Engineer: This site on an ArsR/SmtB family transcription factor from Micrococcaceae poses a mixed chemical problem: nonpolar side chains lie among serines and basic residues, spread over helices and a loop. A binder has to cover the greasy parts while leaving the polar groups with partners.

The target sequence is MVSPIRIVQTWPQEVDMALSAFGNPARLEVLCFLHDHGPSYFGNILEGVGSSPSSLARTLKFLEQDLGVITGDVPLGERKGRAPRYSLNEDKVRKAINGLRTRLLD

The starting minibinder is MNLYNALARIIYKLEEYVEDGEKEKANKLIDYVFKNYSPEETVTLLLMLKFLGESEDAYELFLKAFEEAAKNSEKYAKALIKFRERLREEEAQ

Backbone model:
């Protein structure tokens, strides 16, 4: 059996963000929902996407804390007693899209 | 109010009580959940608290209370098994 040859490629940061945010259907679904509906509470997003409650919880945490492509209207660490509404971070989404455009077309 | 928005609010309130050292209020809130929500809804809340919440202490407090309820109730014992099964499934992704 021939061992696979693996070439490790490091993408520009904006391209990595795009792959992480857009290359996963559940994550993209949340981003599209927030674009379409504006700031939304957890349960409203859940009604509009195909994820289970626990899967959505993990997705929102990743999109906000790891990527920053969504934001809550209550800052992280200050949410005790208050649930946030999540919004699309348009500036971060634009950077990810521009990263793809630059890499593929420019 | 949407069920899941209500569960999310409970999570953040519980975290407030736990992080502020208000254990009596935290325990009363947990007892309120047991009284007003089904075992299945409580499993959902615990999973949401695990993955959406910011306080491990709040999660551990609720989990301990759930384990105690399971010792005295077959429906909570079954729910605890389902919670652990769902947790393994989520953590395997």
């Amino acid at each position: 059996m021939v061992s696979p040859i693996r070439i490790v490629q490091t993408w520009p940061q904006e391209v990595d963000m795009a792959l992480s945010a857009f290359g996963n259907p559940a994550r993209l679904e949340v981003l599209c929902f927030l674009h379409d509906h504006g700031p939304s509470y957890f349960g409203n997003i859940l009604e509009g996407v195909g994820s289970s409650p626990s899967s959505l919880a993990r997705t929102l945490k990743f999109l906000e804390q790891d990527l920053g492509v969504i934001t809550g209207d209550v800052p992280l660490g200050e949410r005790k007693g208050r649930a946030p509404r999540y919004s699309l971070n348009e500036d971060k989404v634009r950077k990810a899209i521009n990263g793809l455009r630059t890499r593929l077309l420019d | 109010m949407n069920l899941y928005n209500a569960l999310a609010r409970i999570i953040y309130k519980l975290e407030e009580y736990v992080e502020d050292g208000e254990k009596e209020k935290a325990n009363k809130l947990i007892d309120y959940v047991f009284k007003n929500y089904s075992p299945e809804e409580t499993v959902t809340l615990l999973l949401m608290l695990k993955f959406l919440g910011e306080s491990e202490d709040a999660y551990e407090l609720f989990l301990k209370a759930f384990e105690e309820a399971a010792k005295n109730s077959e429906k909570y014992a079954k729910a605890l098994i389902k919670f652990r099964e769902r947790l393994r499934e989520e953590e395997a992704q």

Analyst: All structures and binding effects here are computed, not measured, and may be mistaken. The starting design, which is the current lead, meets the target mainly through helices 1, 3 and 5.

Engineer: Take Y to I at position 4 and Y to Q at position 12. Binder Y4 rests on target F42, L46 and P53, while Y12 lies along the target loop at R79 and G81 through P84. Tighter or looser?

Analyst: Far looser, by prediction, with no reliable placement of the binder. Losing two broad aromatic surfaces may explain it, but their effects can't be separated.

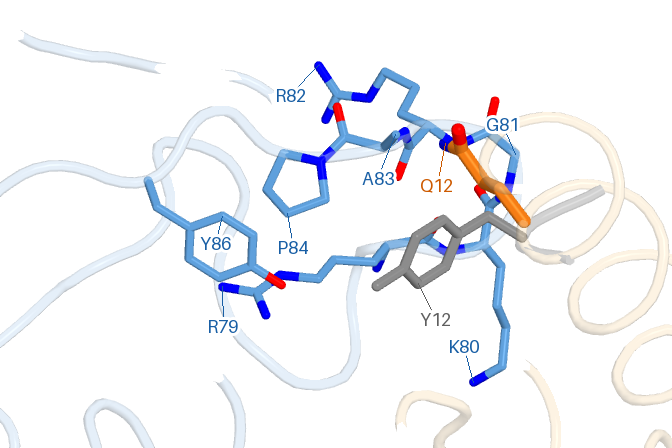
Y to Q at position 12, overlaid on the earlier pose beside target R79 through P84, with the old side chain gray, the new one orange and target residues blue. These views use one predicted model apiece and draw its polar contacts as dashes; the text counts only contacts that most of the models share.

Engineer: Consider R to T at position 9, Y to E at position 12 and K to A at position 13. Besides the tyrosine's loop contacts, R9 grazes target A83 and K13 grazes target G81. Is binding better?

Analyst: It's predicted to be much worse. Binder E12 keeps the backbone hydrogen bond to target G81 but no longer reaches P84. Even beside a basic loop, negative charge may be a poor exchange for a ring, though the other substitutions could contribute.

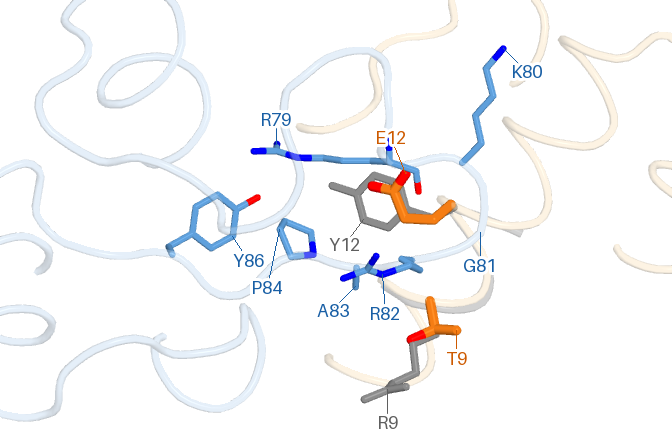
Y to E at position 12 and R to T at position 9, with target R79 through P84.

Engineer: What about K to T at position 13 and E to L at position 54? The lysine only brushes target G81, and the glutamate hydrogen-bonds to the backbone of target G77. Weaker or stronger?

Analyst: Much weaker, most likely, going by the model. Binder L54 touches target L76 but cannot make that side-chain hydrogen bond, and binder N5 and E16 each lose some packing. This edge may prefer a polar partner.

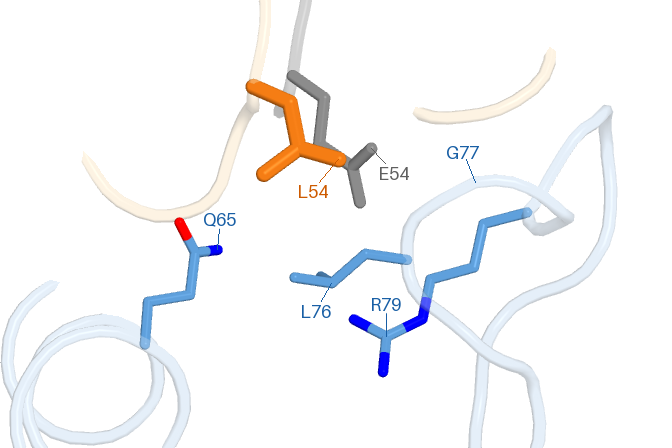
E to L at position 54, near target L76 and G77.

Engineer: Now E to L at positions 16 and 19. Both glutamates lie against target K80, and E16 also touches G81. Gain, loss or neutral?

Analyst: A predicted loss. Binder L16 retains only the K80 contact, and L19 has no lasting partner. Removing two negative charges near a lysine plausibly costs attraction.

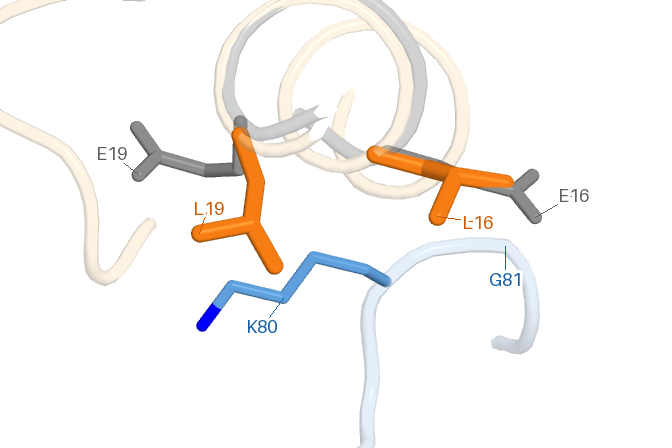
E to L at positions 16 and 19, with target K80 and G81.

Engineer: Take A to S at position 8, E to A at position 19 and Q to R at position 93. Originally these skim target A83, touch K80 and hydrogen-bond to R58, respectively. Does binding improve?

Analyst: No, the prediction is far worse, and the binding geometry is uncertain. An arginine near target R58 could be repelled, but that is conjecture.

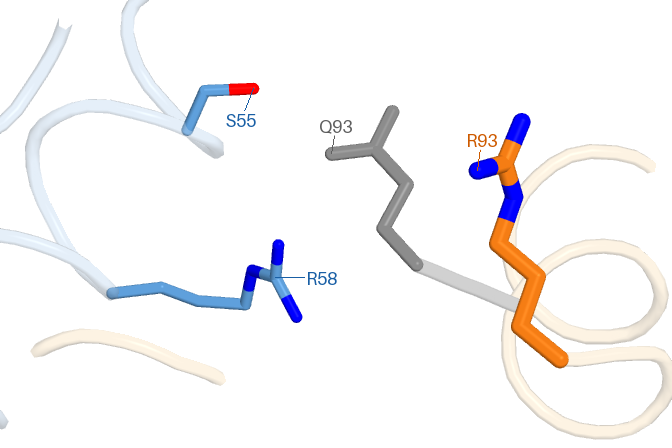
Q to R at position 93, superimposed on the earlier pose near target S55 and R58.

Engineer: Consider Y to F at position 4, R to F at position 9 and T to E at position 44. The tyrosine covers target F42, L46 and P53, the arginine grazes A83, and the threonine touches P53. Tighter or looser than the current lead?

Analyst: Neither; predicted affinity is about the same. Binder F4 keeps the tyrosine's partners, suggesting the hydroxyl is dispensable. Binder E44 still meets target P53, and F9 just brushes target G81.

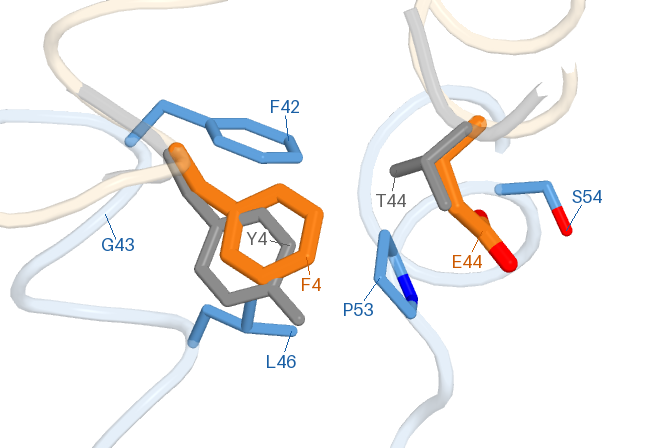
Y to F at position 4 and T to E at position 44, with target F42, L46 and P53.

Engineer: How about E to Y at position 19, L to V at position 52 and Q to D at position 93? The glutamate touches target K80, the leucine sits against F42 and A57, and the glutamine bonds to R58. Better or not?

Analyst: Not better; it's computed to be far worse, without a trustworthy pose. Valine is shorter and may fall short of the nonpolar patch, but any of these substitutions could be responsible.

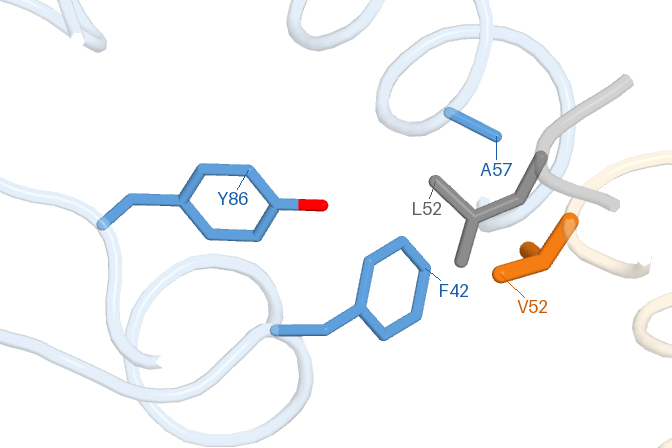
L to V at position 52, beside target F42, A57 and Y86.

Engineer: Take E to D at position 19, which contacts target K80, and G to S at position 53, whose backbone hydrogen-bonds to target K61. Would that bind more weakly or more strongly?

Analyst: More weakly, the model suggests. Binder D19 gains a salt bridge to target K80, but binder S53 loses steady contact. Glycine may allow a loop shape that serine disfavors, and the new salt bridge doesn't rescue the variant.

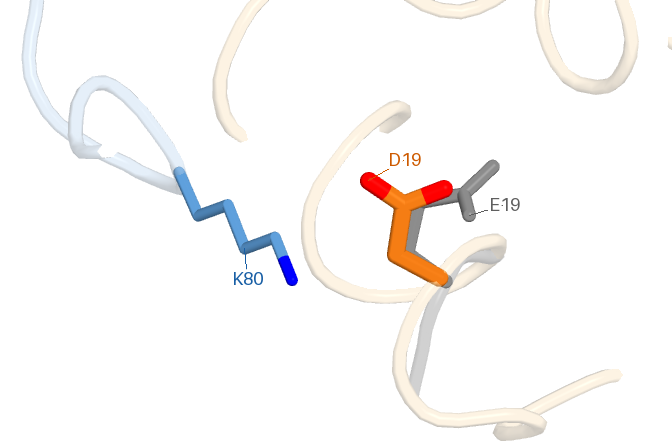
E to D at position 19, next to target K80.

Engineer: Consider R to M at position 9 and E to Y at position 90. The arginine skims target A83. The glutamate hydrogen-bonds to target S52, S54, S55 and R58, also forming a salt bridge with R58. How would you label it?

Analyst: Neutral, as predicted binding goes. Binder Y90 gives up the salt bridge and the bond to target S52, but keeps bonds to S54 and S55 and lies against R58. Binder M9 settles onto target A83, while binder G53 loses its bond to K61. Added packing may offset the lost polar contacts.

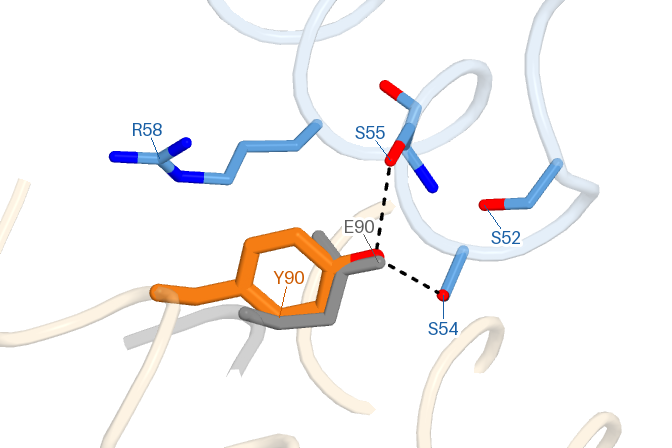
E to Y at position 90, among target S52, S54, S55 and R58.

Engineer: Does N to H at position 2, with Y to N at position 12, help binding? The original asparagine hydrogen-bonds to target G43 and E47, and the tyrosine spans the basic loop.

Analyst: No, computed binding is far worse, and no convincing complex emerges. Every replacement of binder Y12 accompanies a large loss, which implicates the ring, although it never changes alone.

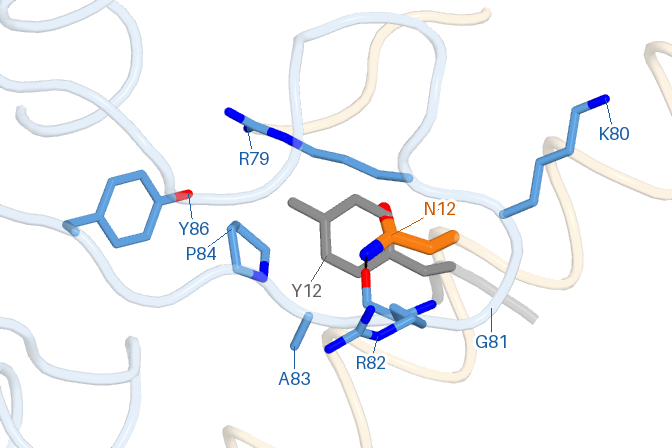
Y to N at position 12, alongside target R79 through P84.

Engineer: Take E to D at positions 16 and 19, plus L to V at position 52. The glutamates touch target K80, with E16 also on G81, and the leucine meets F42 and A57. Tighter or looser?

Analyst: Much looser in the prediction, with the binder's position unresolved. Each side chain keeps its character but loses a carbon, so reach may matter. The valine is a suspect again, though not isolated.

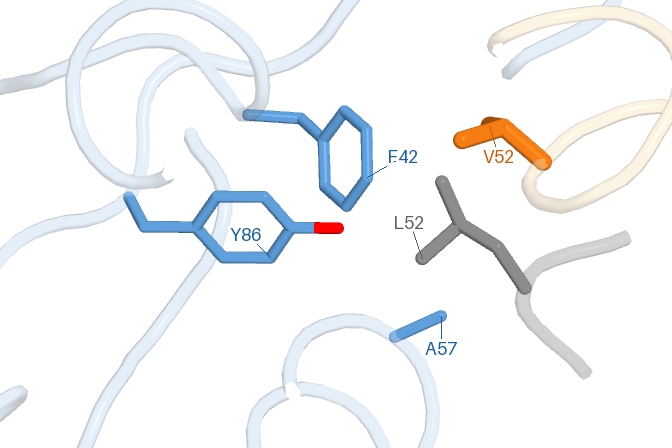
L to V at position 52, with target F42, A57 and Y86.

Engineer: What of N to D at position 5, E to D at position 19 and A to S at position 92? Binder N5 touches target Y41 and hydrogen-bonds to G43 and N44, E19 touches target K80, and A92 has no steady partner. Is binding any better?

Analyst: It's expected to be far worse. Binder D5 keeps target G43 but loses Y41 and N44, D19 makes no salt bridge here, and G53 loses its bond to target K61. Swapping an amide for a carboxylate removes a hydrogen-bond donor, which may contribute.

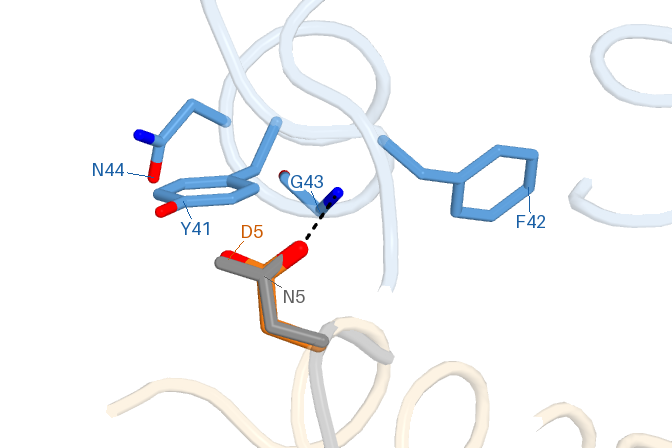
N to D at position 5, beside target Y41 through N44.

Engineer: Consider A to V at position 8, R to Q at position 9 and K to E at position 82. The first two only graze target A83, and the lysine makes no lasting contact. Weaker or stronger?

Analyst: Stronger, most likely, according to the model. Binder V8 now nestles against target F42 and A83, while Q9 still grazes A83 and E82 stays clear. Valine may fill a nonpolar gap, and less positive charge may suit this basic site. All three substitutions carry forward in the current lead.

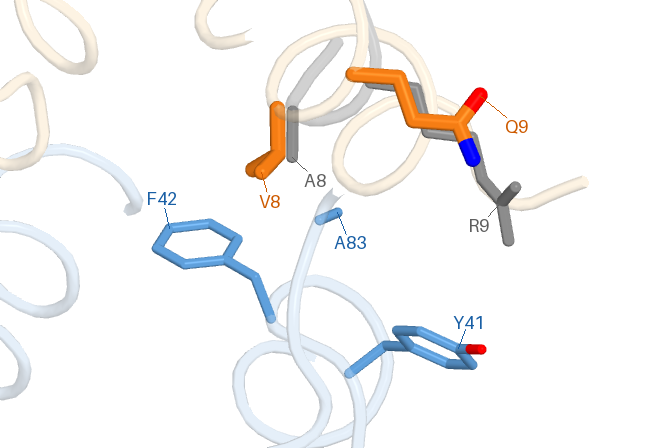
A to V at position 8 and R to Q at position 9, near target Y41, F42 and A83.

Engineer: Now E to N at position 54 and E to L at position 91. Binder E54 bonds to the backbone of target G77, and E91 brushes target R58. Gain, loss or neutral?

Analyst: A predicted gain, so both join the current lead. Binder N54 hydrogen-bonds to target Q65, and L91 has no steady contact. Binder Q9 and K13 move onto target G81, while N2, N5 and Y12 each lose a hydrogen bond. The amide pairing may help, but these mixed changes don't fully explain the gain.

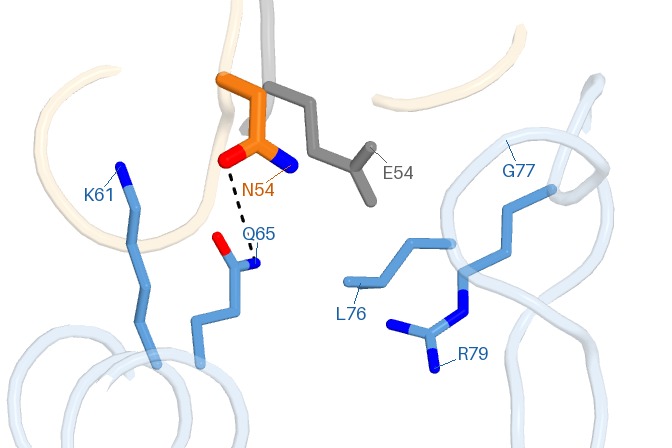
E to N at position 54, with target Q65, G77 and R79.

Engineer: Take F to A at position 51 and L to S at position 52. The phenylalanine lies on target A57 and R58, and the leucine on F42 and A57. Does that improve binding?

Analyst: No, it makes predicted binding much worse. Binder A51 touches target S54 and R58, and binder S52 makes a backbone bond to K61, but neither covers F42 or A57. Binder E90 also loses serine contacts. The small side chains probably leave the nonpolar patch underfilled.

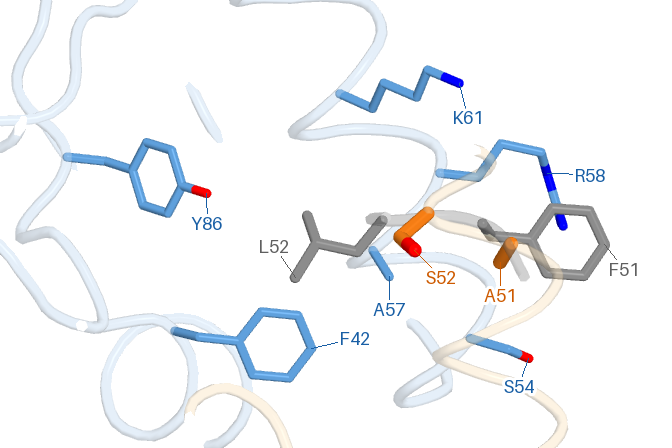
F to A at position 51 and L to S at position 52, facing target F42, A57 and R58.

Engineer: Consider N to Q at position 5 and E to Q at position 90. The asparagine touches target Y41 and bonds to the G43 backbone. The glutamate bonds to target S54 and S55 and forms a salt bridge with R58. Tighter or looser?

Analyst: Far looser, by prediction. Binder Q5 adds a bond to the target F42 backbone. Binder Q90 keeps bonds to both serines but loses the salt bridge, and F51 slips off target A57. The earlier tyrosine variant tolerates losing that charge, so perhaps glutamine lacks compensating packing, or the longer residue at position 5 is at fault.

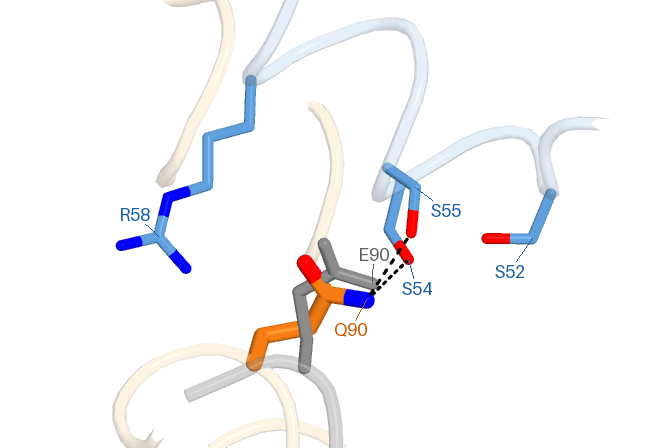
E to Q at position 90, among target S52, S54, S55 and R58.

Engineer: Which design is best overall?

Analyst: The current lead, carrying V8, Q9, N54, E82 and L91. It has a confidently modelled interface and is predicted to bind far better than the start.

Its sequence is MNLYNALVQIIYKLEEYVEDGEKEKANKLIDYVFKNYSPEETVTLLLMLKFLGNSEDAYELFLKAFEEAAKNSEKYAKALIEFRERLREELAQ

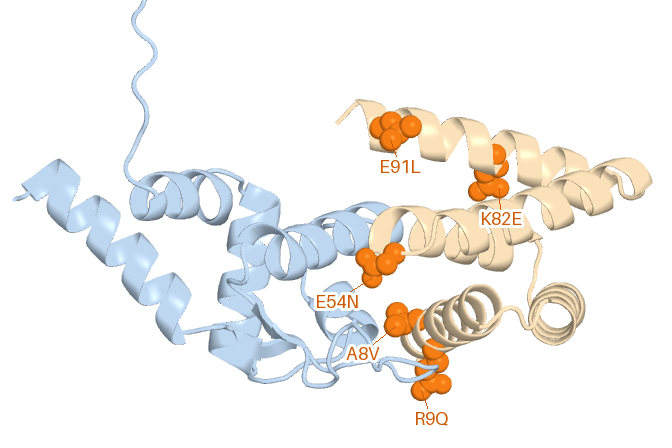
The final complex, with the target pale blue, the binder pale orange and side chains that differ from the start as orange spheres.

Engineer: So what does this target want from a binder?

Analyst: The predictions favor nonpolar coverage of target F42, L46, P53 and A57. The binder supplies it with an aromatic ring at position 4, valine at 8, M48, and bulky residues at 51 and 52. Along the target's basic loop, they favor tyrosine at binder position 12, with glutamates retained at 16 and 19, although E19 has no steady contact in the final model.

Around that core, they favor asparagines at binder positions 2, 5 and 54, glycine at 53 near target K61, and glutamine at 93 near R58. Position 90 suits a residue that engages both the target's serines and R58: glutamate, or possibly tyrosine.

They disfavor shrinking binder positions 12, 51 and 52, and putting leucine at 54 or at 16 and 19 together. Because the substitutions come in groups, each single-position preference remains an inference.